The target is dTDP-4-dehydrorhamnose 3,5-epimerase from Cytophagales.

Target sequence: MKKLDSFPGGAFLFESHHFEDERGIFLKVFNTDNSFLNDYTVRQINYVTSVEKHTLRGLHYQRDTNAESKIFRVISGAAQVAFVDVRTDSPTYLQASTVVLDNPKRAVAIPRGFATGYLTLTAHTVMLYLADNDYNVGAEAGLLWNDPKLNINWQIKNPILSEKDKGWSIVSN

Starting antibody Fv, with heavy (HC) and light (LC) chains each numbered sequentially: VH: EVQLQESGAELMKPGASVKISCKATGYTLTDYYTEWIKQRPGHSLEWIGEINLKFDEIYYNEKVKGKVTFTADASSNTAYMQLSSLTSEDSAVYYCARDKLKIDYWGQGTTLTVSS VL: DIELTQSPATLSVTPGDSVSLSCRASQSIYYNLHWYQQKSHESPRLLIKYASALESGIPSRFSGSGSGTDFTLSINSVETEDFGVYFCQQSESPPLTFGGGTKLDIK

Co-folded model of the target and the binder:
Amino acid sequence: MKKLDSFPGGAFLFESHHFEDERGIFLKVFNTDNSFLNDYTVRQINYVTSVEKHTLRGLHYQRDTNAESKIFRVISGAAQVAFVDVRTDSPTYLQASTVVLDNPKRAVAIPRGFATGYLTLTAHTVMLYLADNDYNVGAEAGLLWNDPKLNINWQIKNPILSEKDKGWSIVSN
Amino acid sequence: EVQLQESGAELMKPGASVKISCKATGYTLTDYYTEWIKQRPGHSLEWIGEINLKFDEIYYNEKVKGKVTFTADASSNTAYMQLSSLTSEDSAVYYCARDKLKIDYWGQGTTLTVSS
Amino acid sequence: DIELTQSPATLSVTPGDSVSLSCRASQSIYYNLHWYQQKSHESPRLLIKYASALESGIPSRFSGSGSGTDFTLSINSVETEDFGVYFCQQSESPPLTFGGGTKLDIK
């Protein structure tokens, strides 16, 4: 595995081990035998399909001890992943970053204490993501995708969102 | 410095066509939507539609369907709006504006006068 | 189409007065409302984005509030350069729509 880029607050883009021949590609989606992920305990693996291009999911996080570190990988299609540091004592608090995932050989690892979401750039995009903590409905929180305080540089202005994701409160004036 | 420079005022006859240009400087046109907005004297601002060629997105207000055509030229960093079959109701100021999540910069406006 | 209704249509004030301008949406637009100022013979200028966020370079005497269907632009201690027309605009759903405007006149 090879680190390709780093972002404020500790997120990083990496390329997974893979082998390609005439039959196609073999890809190690996750393994613990390298230095980046040797301490990562997988608690969830989620497979998410989006029918329409420009579908936006997020931004989501879980509070306090339910916080989760996520690894996002686009299996098919393309997505712009966004992540925002919500650790109130962090020097990078409320800083947002984005990365485009359009190659299944690459993934972004995002630390605990970040709100995460993504915008699909193609129809029928398949996102696979790992989490290192369990889902807890009582700990769910979110940030508004277009909150001006976050200033996320999304590629599209009118994405398709759920009513829940349209309804998050803005951080403040 | 971000700037949108529109083409100059036009005096046209009914039934003609006109093409208004909007040259962007200080940013790459295809990284943003270009909005087109009409303002008639004594009326509010009316959204005509938008274009972003990078994402193959062109949208028209249903009220102007068949009246307007948007194009853009990435090499000259310029967006265009063509109005066809002009009538006196098309007499207005036409703005282009930059948009991604907010409309933050406007052109100076192009005054179109259609008179017999 | 989402209709935006602004009130009052005209507001006459003396410099130094504080004013509030109303914009009401025909359905919830969440925080997706923006305020513009248009002075005579000029193009509009963005003042407030997403109901309450002040655009860079805009004086702090301008503020915005509201969510859902009811929104307010406030100007604390109006200055002579503030006279003109104020428009609200929604970005929740195409077609993008503007309010009818509020004209701020000198008394």

All structures and outcomes here are computed predictions, not measurements.

What happens in a design with HC Y33→G/F55→R and LC Y31→F/Y50→F?

Prediction: It ranks far worse than the starting design, which remains the reference. Originally, HC Y33 lies against target K157, HC F55 against Q155 and I156, and the LC tyrosines cover L144, I170, N146 and P148. The variant cannot be placed reliably, so lost aromatic packing on the HC side is only a plausible cause.

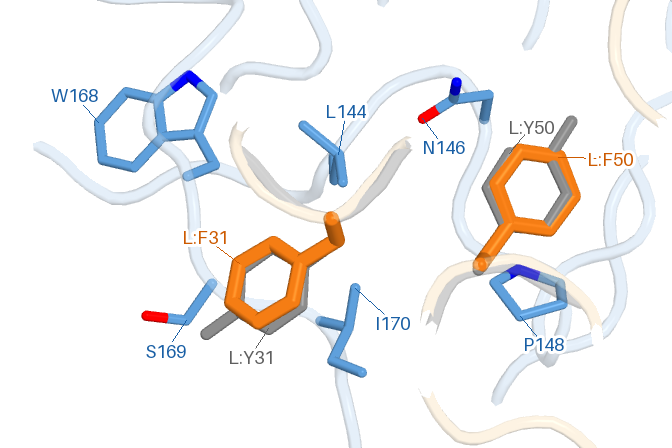
LC Y31→F/Y50→F overlaid on the reference pose near target L144, N146, P148 and I170, with old side chains gray, new ones orange and target residues blue. Throughout, dashed lines are the polar contacts of just the one model drawn; the discussion ignores those that don't recur across predictions.

How about HC Y33→S/F55→L with LC Y30→H?

Prediction: The modelled interface deteriorates sharply. Two HC rings give way to smaller side chains, and CDR-L1 loses the tyrosine that hydrogen-bonds to target E163 and rests on K166 and G167. Histidine may not reach as far, though the new contacts are uncertain.

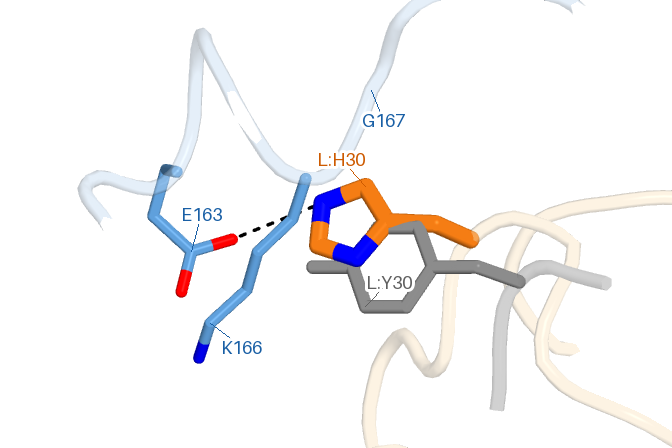
LC Y30→H beside target E163, K166 and G167.

What do HC L101→F and LC Y30→R/L54→T/P94→L do?

Prediction: They are predicted to impair binding severely. In CDR-H3, phenylalanine could crowd the space leucine fills against target W145 and K157, while LC R30 would bring positive charge near target K166. Without a dependable pose, both remain guesses.

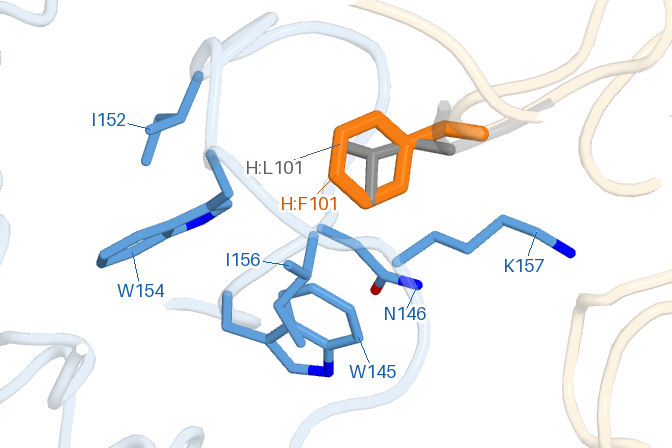
HC L101→F among target W145, W154, I156 and K157.

How does HC L29→F/N52→F/L101→Q with LC A53→G fare?

Prediction: This design ranks better and becomes the reference. HC Q101 keeps leucine's contact with target W145 and adds a hydrogen bond to the I156 backbone, suggesting that a polar tip suits this spot. HC F52 grazes target Q155 and I156, HC F29 makes no lasting contact, and LC G53 keeps little of alanine's contact with target P148. Nearby, HC F55 trades target Q155 for H54, and HC K100 picks up Q155. No single replacement can claim the gain.

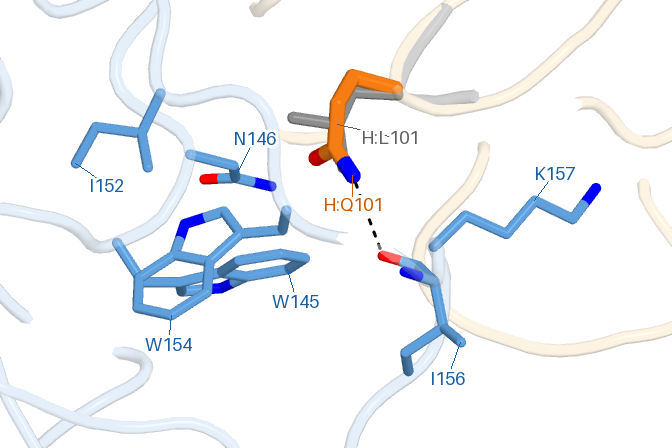
HC L101→Q with target W145, I152, W154 and I156.

What follows from LC Y31→N/L54→P/P94→K?

Prediction: The modelled interface improves, and all three replacements carry forward. In CDR-L1, N31 gives up tyrosine's packing against target I170 but keeps L144 and gains a hydrogen bond to N146. That amide pairing may explain the result, since LC P54 has no stable target contact and LC K94 only brushes target K157 and N158.

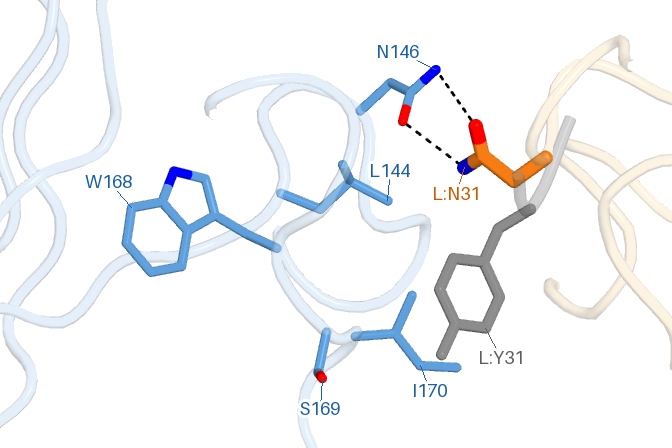
LC Y31→N near target L144, N146 and I170.

Where does HC Q101→I/K102→D with LC N31→Y/S91→P land?

Prediction: It is predicted to bind much more weakly than the reference. There, HC Q101 now lies against target W154 and hydrogen-bonds to its backbone. Isoleucine's side chain cannot make that bond and merely skims N151 and I152. LC Y31 regains target I170 but loses the N146 bond, so removing both amides may be the cost.

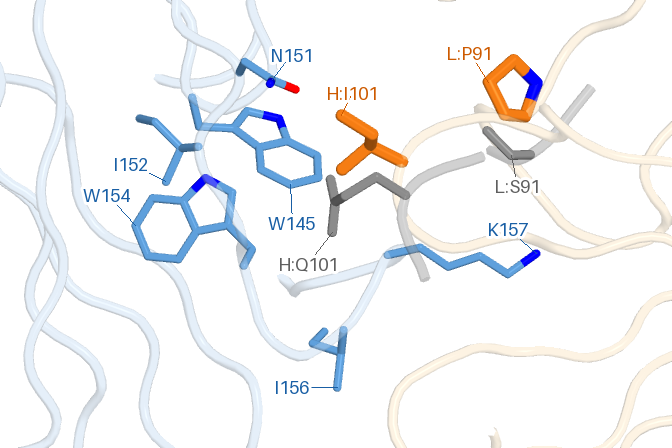
HC Q101→I and LC S91→P with target N151, I152, W154 and K157.

What if HC F55→R/K100→F joins LC S52→W/G53→Y?

Prediction: The combination ranks far worse. Arginine puts a charge where HC F55 meets target H54 and I156, and the HC lysine lying along target Q155 is replaced. Two large rings in CDR-L2 might also crowd target P148, but no trustworthy pose emerges to show this.

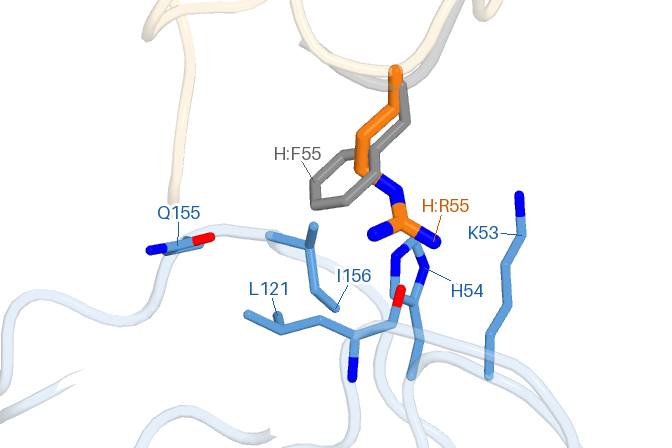
HC F55→R overlaid on the reference pose near target H54, L121 and I156.

What is the effect of HC E35→N with LC Y30→P/Y50→A/S93→T?

Prediction: This set is predicted to diminish binding greatly. It removes the charge behind HC E35's salt bridge to target K157, along with the LC rings that meet target E163, K166, N146 and P148. Any of these losses could matter, and the new arrangement is unresolved.

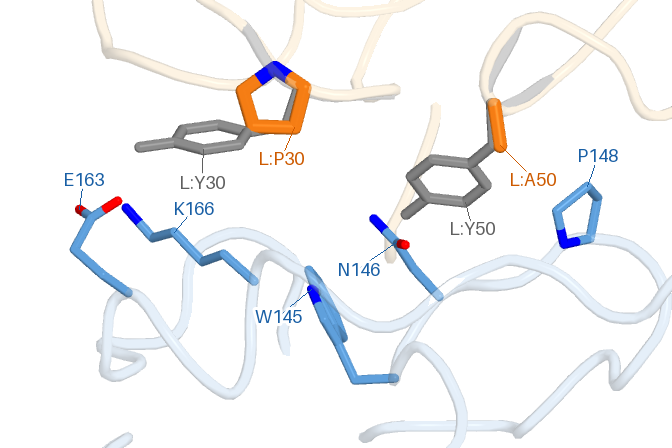
LC Y30→P/Y50→A overlaid on the reference pose by target N146, P148, E163 and K166.

How do HC Y33→E/E57→D and LC G53→S/S91→F compare with the reference?

Prediction: They rank far worse, with no reliable placement. Glutamate at HC 33 might seem a good partner for target K157, but that lysine already has acidic partners and may benefit more from a ring along its hydrocarbon stem. Phenylalanine also adds bulk at LC 91, whose backbone bonds to target N158 in the reference.

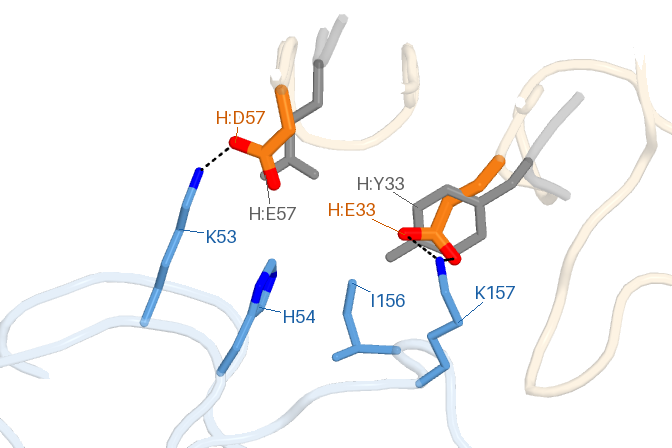
HC Y33→E/E57→D with target K53, H54, I156 and K157.

What about LC N31→Y/P54→L/S91→P/S93→K?

Prediction: The design ranks worse. LC Y31 again exchanges the hydrogen bond to target N146 for contact with I170, apparently a poor trade. In CDR-L3, P91 keeps the backbone bond to target N158, K93 loses a faint contact with it, and K94 gains a hydrogen bond to it.

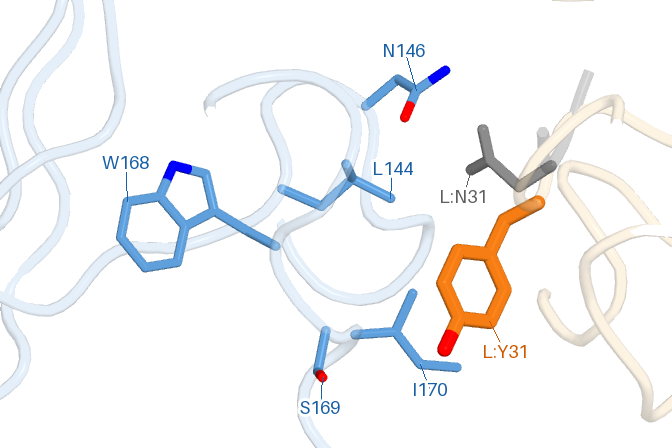
LC N31→Y beside target L144, N146 and I170.

What comes of HC E35→Y/K100→D with LC K49→E/S91→N?

Prediction: The modelled interface deteriorates badly. Tyrosine cannot supply HC E35's salt bridge to target K157, and shorter acids replace the lysines resting on target Q155 and P148. The pose is too uncertain to separate these effects.

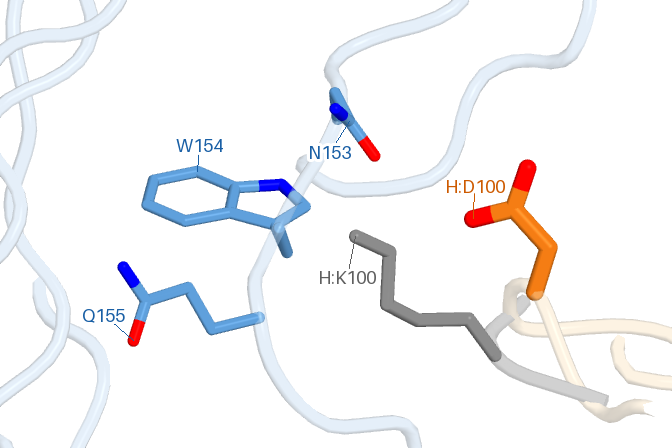
HC K100→D overlaid on the reference pose near target N153, W154 and Q155.

How does the antibody respond to HC T28→I/E57→D and LC S91→P/P95→T?

Prediction: It is predicted to bind more tightly, making this the new reference. In CDR-H2, the shorter D57 preserves glutamate's salt bridge to target K53. LC P91 loses the backbone bond to target N158, while HC K100 gains a backbone-to-backbone bond with target K157. HC I28 and LC T95 have no persistent target contacts, so the benefit may come indirectly, as the loops settle.

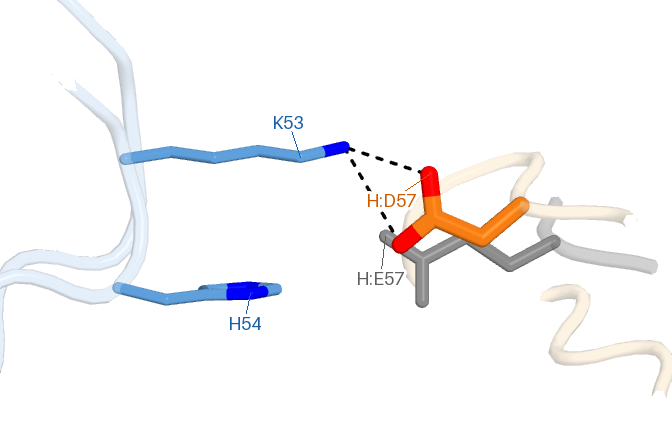
HC E57→D next to target K53 and H54.

What happens with HC Q101→E and LC N31→P/K49→E/K94→R?

Prediction: Much weaker binding is expected, and no clear pose forms. In the current reference, HC Q101 hydrogen-bonds to the backbone of target I152. Glutamate has a similar shape but lacks the amide's hydrogen-bond donor, which may matter here. Proline at LC 31 likewise removes the amide facing target N146.

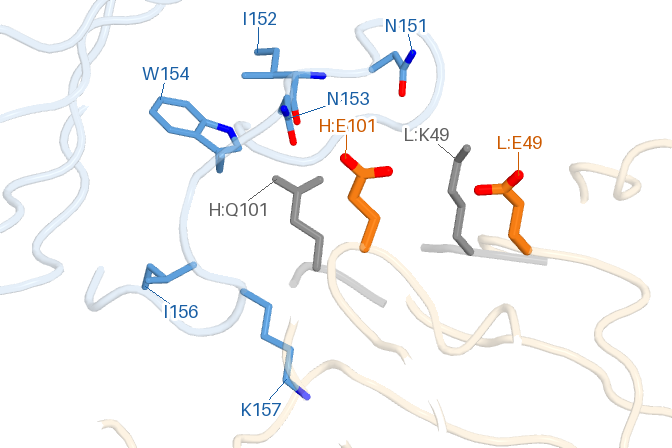
HC Q101→E and LC K49→E near target N151, I152 and W154.

Where do HC Y33→T and LC N32→G/Y50→I lead?

Prediction: They are predicted to impair binding heavily. HC Y33 covers target I156 and K157, while LC Y50 covers target N146 and P148. Small branched side chains probably cannot match those flat surfaces, and glycine may loosen CDR-L1, although the variant's contacts cannot be established.

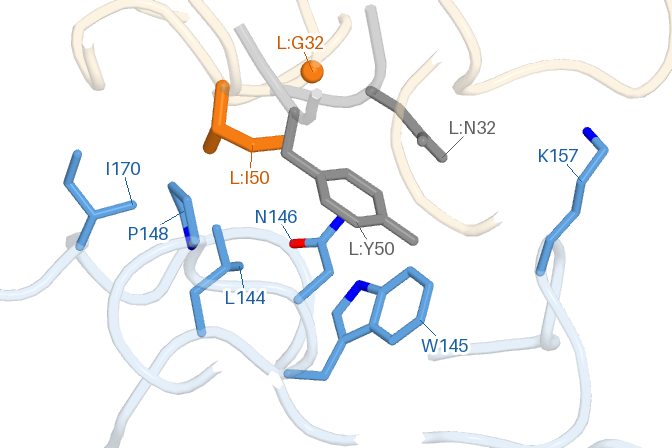
LC N32→G/Y50→I with target W145, N146 and P148.

How does LC Y50→F/S52→K/K94→R turn out?

Prediction: It ranks far worse, and the local contacts do not explain why. LC F50 still lies against target N146 and P148, LC K52 adds packing with target I170, and LC R94 stays at the fringe. Farther away, the HC D57 salt bridge and HC K100 backbone bond disappear, which may contribute.

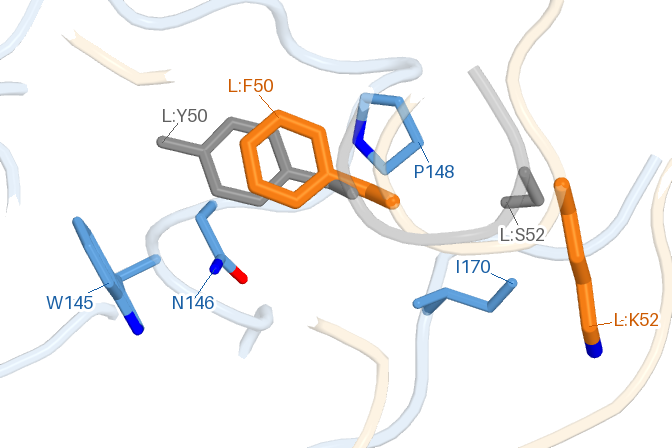
LC Y50→F/S52→K beside target N146, P148 and I170.

The best design ranks far better than the start and has a confidently modelled interface. It carries HC T28→I/L29→F/N52→F/E57→D/L101→Q and LC Y31→N/A53→G/L54→P/S91→P/P94→K/P95→T.

Its sequence: VH: EVQLQESGAELMKPGASVKISCKATGYIFTDYYTEWIKQRPGHSLEWIGEIFLKFDDIYYNEKVKGKVTFTADASSNTAYMQLSSLTSEDSAVYYCARDKQKIDYWGQGTTLTVSS VL: DIELTQSPATLSVTPGDSVSLSCRASQSIYNNLHWYQQKSHESPRLLIKYASGPESGIPSRFSGSGSGTDFTLSINSVETEDFGVYFCQQPESKTLTFGGGTKLDIK

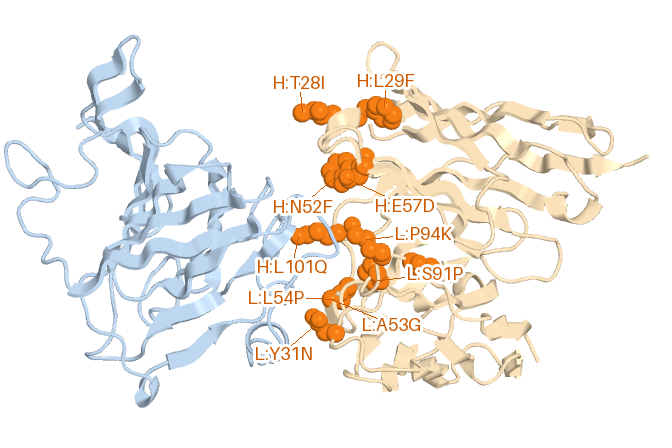
The whole final complex, with the target pale blue, the antibody pale orange and side chains that differ from the start as orange spheres.

The predictions favor a binder that surrounds target K157, with acids at HC 35, 50 and 99 for its charge, and HC Y33 and LC L96 packed alongside. They also favor keeping rings at HC 55 (against target H54, L121 and I156), LC 30 (target E163 and K166) and LC 50 (target N146 and P148), with tyrosine the safer choice at both LC sites. Acids at HC 57 and LC 92 pair with target K53 and K166, respectively.

Neutral amides appear to suit HC 101, facing the target backbone, and LC 31, facing target N146, while HC K100 lies along target Q155. The combinations to avoid in these models are those that strip out the rings, remove the acid at HC 35 or replace the amides. Because every design changes several residues at once, each of these preferences is an inference.